Target: a cupin type-2 domain-containing protein from Aquificaceae.

Target sequence: MKVNLLKVPFDESRTRHTLAYDSKEARLVVFSMPPGSEVPPHTSPSRVLLYCAKGSGEFLKGKDWIAVEEGDVVACEPLEPHGMKASTPMIVVATIAPAP

Starting nanobody, with residues numbered sequentially along the chain: QVQLVESGGGSVQAGGSLRLSCAASGSFSSLYALGWFRQAPGKEREGVAALFRISNVPYYANSVKGRFTVSLDNAKNTVYLQMNSLKPEDTALYYCAASSSKDLSDLYPGDYGYWGQGTQVTVSA

The predicted pose of the binder on its target:
């Protein structure tokens, strides 16, 4: 199966959440974020890897907001707070393993 | 089919608290988002809070951040809205809503296909 994660729907005023792949072992969610939008701090029982596929902004890892640009990956431990802020139009691919 | 039944509405004084409950029946595992919307007389229905289950992300309207909390009890198939520090501007008919869509905008009513009947919340000055 092939999915182009850079061609997901984009809304100029709202963050969109697209379930791009789902299995017991792994889930991919794509966030398409307008500038200035955010995904608030939250946790997951699973390991989450956040990949900045386009644009720039910040990812939360624990208590630290880390500046990210296209190509950066931040890995979050189970139950570790994570989140996102978009500085530019930003596409983030979250890999969630295992699927919760 | 999914059926949503709200409860917990009522009248309170400004500064008070209420907890709304929404029991979901049917195919609960197929719901990717559950949340709360409200409509005041003469106004459009607006998003209040939602839990996006596929990424475990909560979202809140700016007007309720820090005062309202959405949560989910998976054992009871029930989503809650804890409303603290209530203001007269929070007076509205509150609806529970759910979505089986795999592609959602946060707090956009058009993405929600299942709706409860609503429970009234009235906040006196």
């Amino acid at each position: 199966m092939k999915v182009n994660l850079l061609k997901v729907p984009f809304d100029e005023s709202r963050t969109r959440h697209t379930l791009a792949y789902d299995s017991k072992e792994a889930r991919l969610v794509v966030f398409s974020m307008p500038p200035g939008s955010e995904v608030p701090p939250h946790t997951s029982p699973s390991r989450v890897l956040l990949y900045c596929a386009k644009g720039s902004g910040e990812f939360l890892k624990g208590k630290d907001w880390i500046a990210v640009e296209e190509g950066d990956v931040v890995a979050c431990e189970p139950l570790e707070p994570h989140g996102m802020k978009a500085s530019t139009p930003m596409i983030v691919v979250a890999t969630i393993a295992p699927a919760p | 089919q999914v059926q949503l039944v709200e409860s917990g509405g009522g009248s309170v004084q400004a500064g008070g608290s209420l907890r709304l409950s929404c029991a979901a029946s049917g195919s609960f595992s197929s719901l990717y988002a559950l949340g709360w919307f409200r409509q005041a007389p003469g106004k459009e229905r607006e998003g209040v809070a939602a839990l996006f289950r596929i990424s475990n992300v909560p979202y809140y309207a700016n007007s309720v951040k820090g005062r309202f909390t959405v949560s989910l009890d998976n054992a009871k198939n029930t989503v809650y809205l804890q409303m603290n520090s209530l203001k007269p501007e929070d007076t509205a008919l509150y609806y529970c809503a759910a979505s089986s869509s795999k592609d959602l905008s946060d707090l956009y009513p058009g993405d929600y296909g299942y709706w409860g009947q609503g429970t009234q919340v009235t906040v006196s000055a």

Every structure and outcome here comes from structure prediction, and no binding was measured.

## Round 1: position 57

Binder V57, in CDR2, lies against the target's H17, F31, V39 and H42. What does V57→I do?

Result: Predicted affinity stays about level, and the change is not kept. Isoleucine reaches target P40 but gives up H17, while binder P58 loses target H42. The extra methyl group seems to redistribute the packing without a net gain.

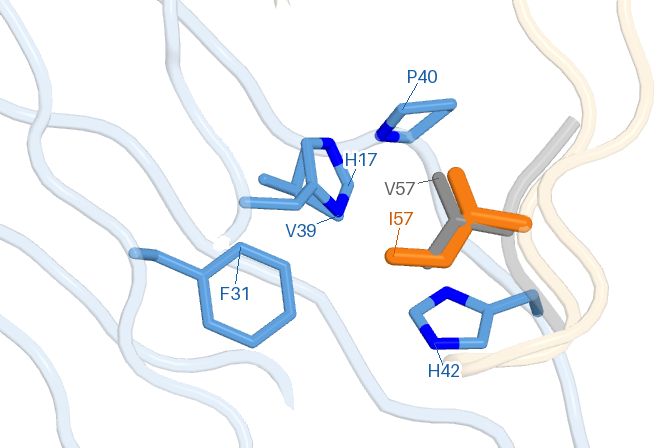
V57→I beside target H17, F31, V39, P40 and H42, with the old side chain gray, the new one orange and target residues blue. Throughout, dashed lines are the polar contacts of just the one model drawn; the text counts only contacts that most of the models share.

## Round 2: position 108

In CDR3, binder Y108 rests against target R14. How does a smaller ring fare, with Y108→H?

Result: The modelled interface is much the same, so tyrosine stays. Histidine also leans on R14, which suggests that neither ring has an advantage beside this arginine.

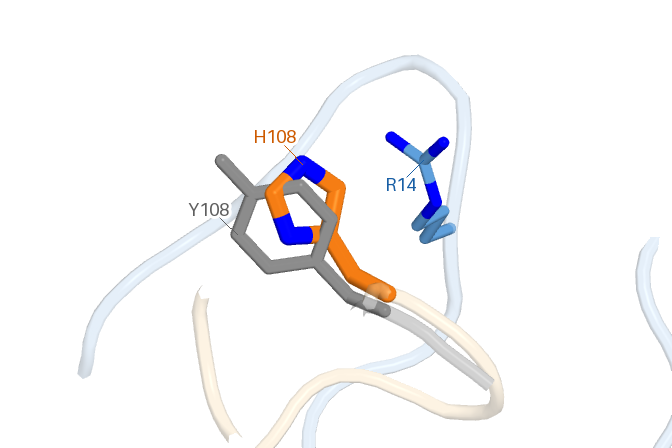
Y108→H next to target R14.

## Round 3: positions 53, 56 and 113

Binder R53 grazes target R27, N56 hydrogen bonds to the backbone of target T43, and G113 has no lasting contact. What follows from R53→K/N56→D/G113→A?

Result: Together they make no clear difference to predicted binding and are dropped. K53 forms a backbone hydrogen bond with target R27, D56 bonds to target S44 in place of T43, and A113 remains off the interface. The separate effects could be small or could cancel.

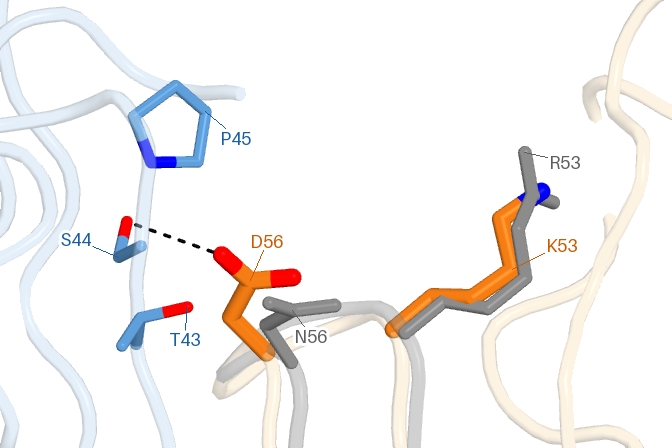
N56→D and R53→K, shown with target T43, S44 and P45.

## Round 4: position 58

Binder P58, in CDR2, sits against target H42. What is the effect of P58→I?

Result: The change is expected to help and gives the best design so far. I58 itself only brushes target P40, but its binder neighbors V57 and Y59 now both meet that proline. Some contacts go, including that of V57 with target F31. Proline restricts the backbone, so removing it may let CDR2 settle differently, although the contacts alone do not establish the reason.

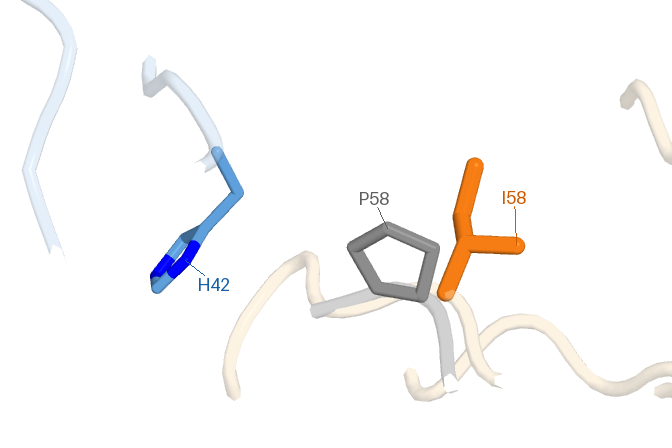
P58→I near target H42.

## Round 5: position 106

With I58 in place, binder D106 makes only glancing contact with target T15. Does reversing its charge, D106→R, matter?

Result: Predicted affinity holds steady, and aspartate is retained. Arginine is just as loosely associated with T15, while binder S105 gains a hydrogen bond to target R14. In this arrangement of CDR3, the side chain at 106 is probably too little engaged for its charge to count.

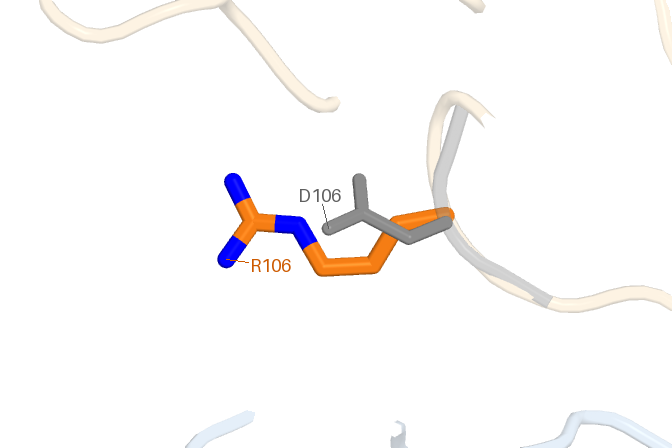
D106→R, with no target residue near enough to be drawn.

## Round 6: position 108

Binder Y108 still lies against target R14. What happens when Y108→G removes the side chain altogether?

Result: The modelled interface improves, and G108 is carried forward with I58. Glycine hardly reaches R14, but binder D106 now nestles against that arginine, forms a salt bridge with it and makes a backbone-to-backbone hydrogen bond with target T15. Extra room or flexibility at 108 probably lets D106 engage this target loop. Giving up one residue's contact can allow a neighbor to make more useful ones.

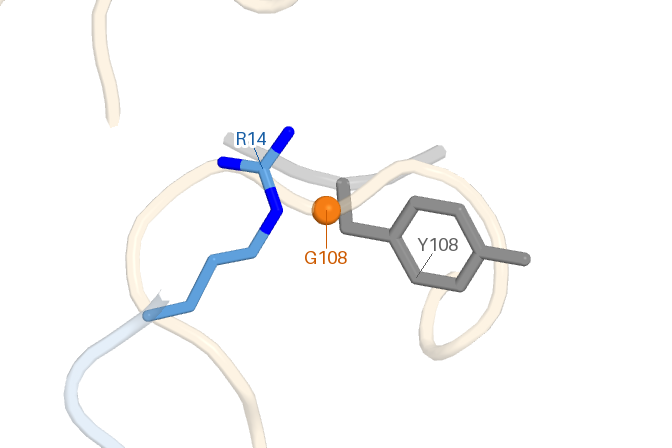
Y108→G beside target R14.

## Round 7: position 102

Binder K102, in CDR3, lies along target L19, and their backbones share a hydrogen bond. Does K102→R alter the picture?

Result: This is neither a better nor a poorer predicted binder, and lysine stays. Arginine preserves both interactions. A bond between main chains does not call for a particular side chain, which may explain the tolerance.

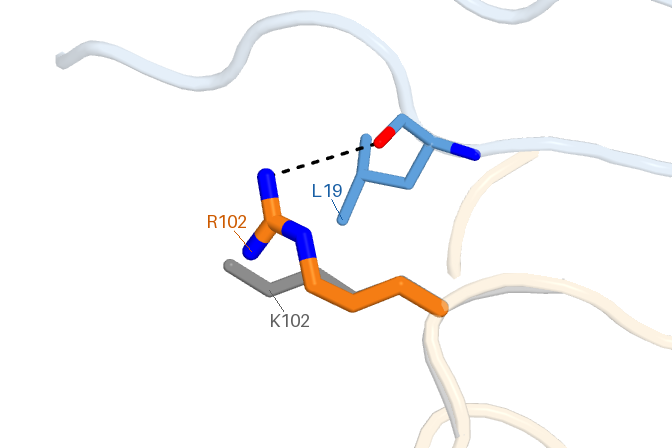
K102→R alongside target L19.

## Round 8: position 103

Binder D103 touches target P9, forms a salt bridge and a backbone hydrogen bond with target R16, and hydrogen bonds to target T18. How does D103→Y compare?

Result: Predicted affinity falls, so D103 remains. Tyrosine lies against P9 and R16 and hydrogen bonds to the arginine, but the salt bridge and the bond to T18 are gone. A bulky aromatic ring may suit this largely polar site less well than a compact polar group does.

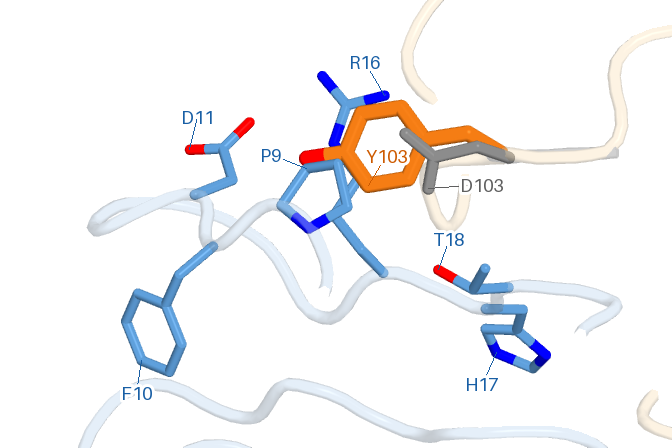
D103→Y among target P9, F10, D11, R16, H17 and T18.

## Round 9: positions 58, 103 and 108

Binder I58 skims target P40, D103 engages target P9, R16 and T18, and G108 is only just within reach of target R14. What comes of I58→P/D103→V/G108→Y, which includes two returns to starting residues?

Result: The combination is a poorer predicted binder and is discarded. V103 keeps only the contact with P9, since its side chain cannot form hydrogen bonds. P58 lightly touches target P40 and H42. Y108 returns to R14, while binder D106 loses its packing there and a hydrogen bond to the backbone of target T15. Two favorable changes are undone alongside the valine substitution, so the loss cannot be assigned to any one of them.

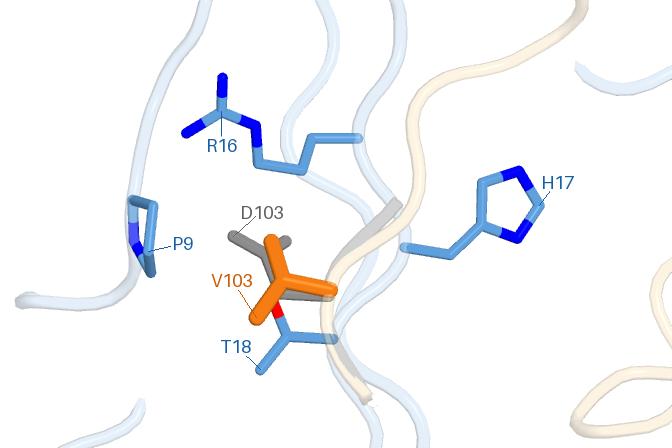
D103→V with target P9, R16, H17 and T18.

## Round 10: position 104

Binder L104 pairs with target H17 through a backbone-to-backbone hydrogen bond. What does L104→D bring?

Result: The change is expected to hurt, and leucine is kept. The backbone bond survives, but binder D106 no longer lies against target R14. One possibility is that a further negative charge between binder D103 and D106 unsettles the loop, though the contacts give little evidence either way.

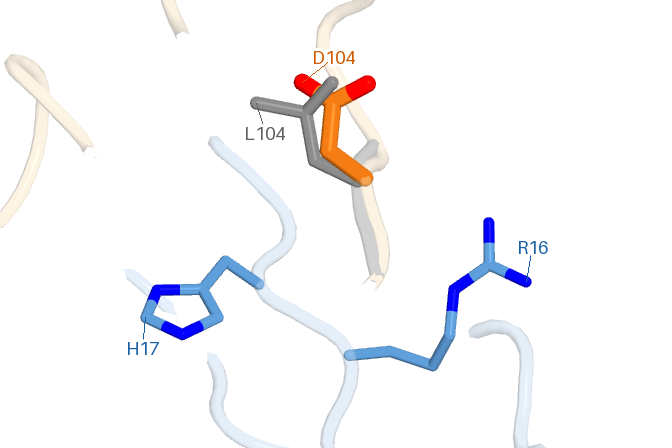
L104→D near target R16 and H17.

## Round 11: position 57

In the best design so far, which carries I58 and G108, binder V57 contacts target H17, V39, P40 and H42. What does V57→I do in this setting?

Result: Predicted affinity rises, and I57 is adopted. Isoleucine trades H17 for F31 and keeps V39, P40 and H42, while binder S55 loses its contact with F31. Valine has been out of touch with F31 since round 4, so the longer hydrophobic side chain plausibly fills a gap that was absent in round 1. The value of a change can depend on the residues around it.

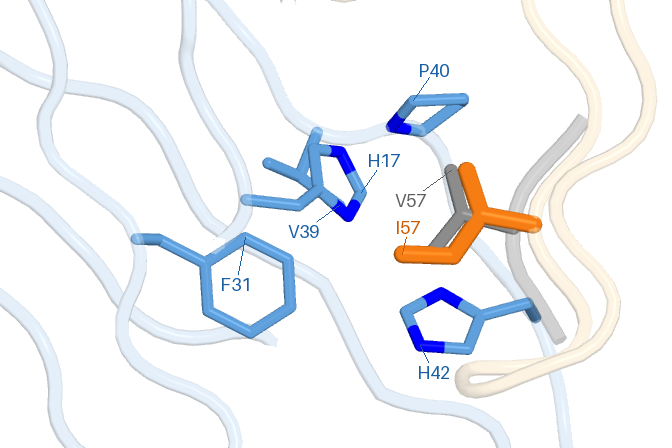
V57→I amid target H17, F31, V39, P40 and H42.

## Round 12: positions 52, 57 and 104

Binder F52 rests on target H17, I57 sits among target F31, V39, P40 and H42, and L104 bonds to the H17 backbone. How does the design respond to F52→W/I57→N/L104→S?

Result: The predicted ranking scarcely moves, and none of these changes is kept. W52 still meets H17. N57 keeps F31 and hydrogen bonds to H42 but loses V39 and P40. S104 retains the backbone bond and adds another hydrogen bond to H17. New polar contacts may offset the lost packing, but the individual effects cannot be separated.

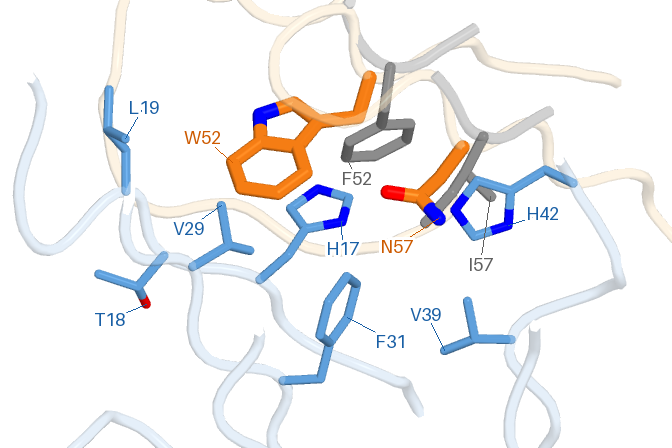
I57→N and F52→W with target H17, T18, L19, V29, F31, V39 and H42.

## Round 13: positions 52, 55 and 113

Binder F52 lies against target H17, S55 hydrogen bonds to the same histidine, and G113 has no stable contact. What is the outcome of F52→I/S55→A/G113→A?

Result: The modelled interface improves greatly, and all three changes enter the best design so far. I52 maintains the contact with H17, A55 just grazes target F31 and H42, and A113 stays clear of the target. Binder I54 gains contact with target V29, and L104 gains a further backbone hydrogen bond to H17. Meanwhile, binder D103 loses its bond to target T18, and S105 loses target R14 and R16.

Compact nonpolar side chains at 52 and 55 may let CDR2 fit more snugly against the target's strands. However, the contacts do not explain so large a gain, and no single change can be credited.

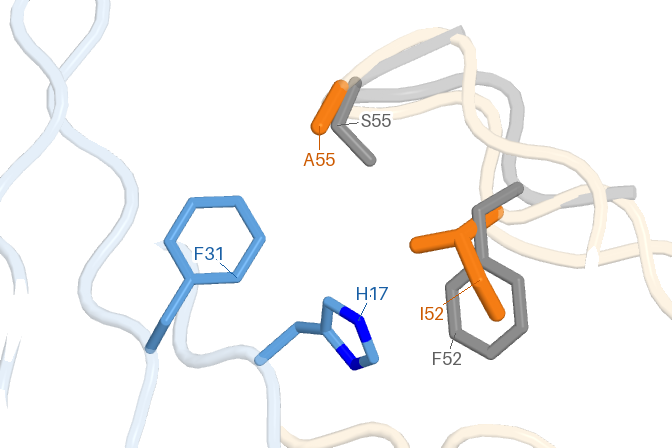
S55→A and F52→I beside target H17 and F31.

## Round 14: position 108

Binder G108 has only marginal contact with target R14. What does a long, flexible side chain do here, with G108→M?

Result: The modelled interface deteriorates, so glycine stays. Methionine settles against R14, while binder D106 loses its packing with that arginine and its hydrogen bonds to the backbone of target T15. Tyrosine, histidine and methionine all occupy R14, and the comparisons suggest that leaving room for D106 is worth more.

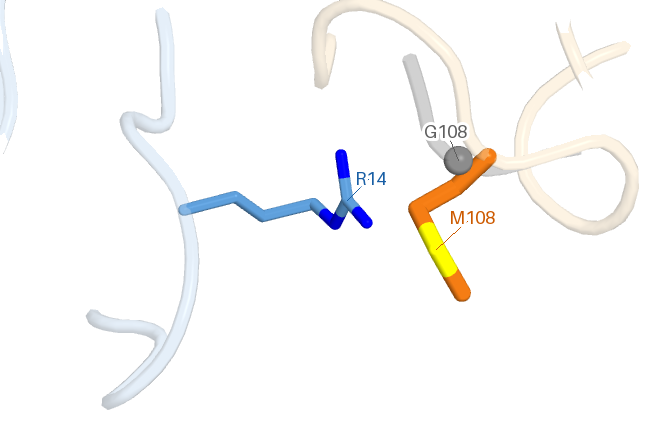
G108→M next to target R14.

## Round 15: position 103

Binder D103 now touches target P9 and holds target R16 through a salt bridge and a backbone hydrogen bond. What happens with D103→Q?

Result: Predicted affinity is essentially unchanged, and aspartate is retained. Glutamine gives up the R16 interactions but keeps P9, lies against target T18 and hydrogen bonds to it. The salt bridge therefore appears replaceable, at least by a slender polar side chain that finds another partner.

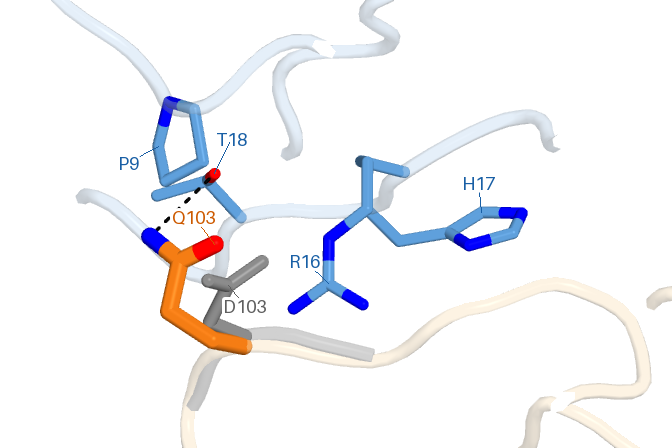
D103→Q among target P9, R16, H17 and T18.

## Round 16: position 102

Binder K102 still has its side-chain contact and backbone hydrogen bond with target L19. How does the shorter, uncharged residue in K102→T fare?

Result: It is an equivalent predicted binder, and lysine remains. Threonine keeps both interactions, as arginine did, so neither length nor positive charge seems necessary here.

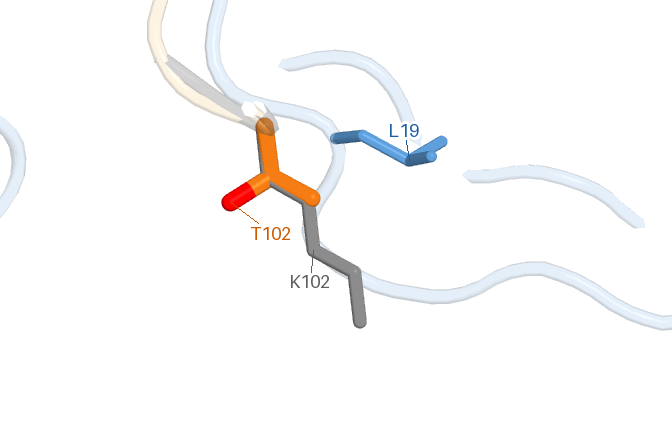
K102→T alongside target L19.

## What the predictions favor

The best design overall comes from round 13 and carries F52→I/S55→A/V57→I/P58→I/Y108→G/G113→A. It is a far better predicted binder than the starting nanobody, and its interface is modelled with confidence.

Final sequence: QVQLVESGGGSVQAGGSLRLSCAASGSFSSLYALGWFRQAPGKEREGVAALIRIANIIYYANSVKGRFTVSLDNAKNTVYLQMNSLKPEDTALYYCAASSSKDLSDLGPGDYAYWGQGTQVTVSA

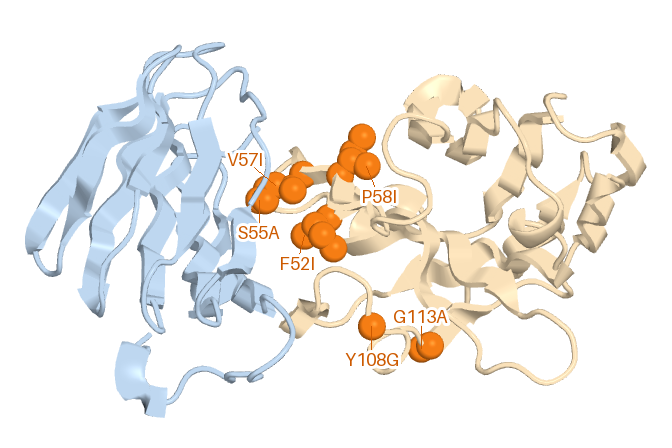
The whole final complex, with the target pale blue, the binder pale orange and side chains that differ from the start as orange spheres.

In CDR2, the predictions favor aliphatic side chains: binder I52 against target H17, I54 against L19 and V29, and I57 among F31, V39, P40 and H42. Isoleucine is preferred to proline at 58, and I57 shows its benefit only once I58 and G108 are present. I52, A55 and A113 are supported only as a group. Binder Y32 also meets target L19, N56 bonds to the T43 backbone, and Y59 engages H17 and P40, though their individual worth is untested.

In CDR3, the backbone of binder 102, 104 and 106 pairs with target L19, H17 and T15, respectively. Position 102 accepts lysine, arginine or threonine, while 103 suits aspartate or glutamine. Binder D106 and D111 form salt bridges with target R14 and R16, and glycine at 108 appears to give D106 the room it needs. The models argue against tyrosine at 103, aspartate at 104 and large side chains at 108 that compete for R14.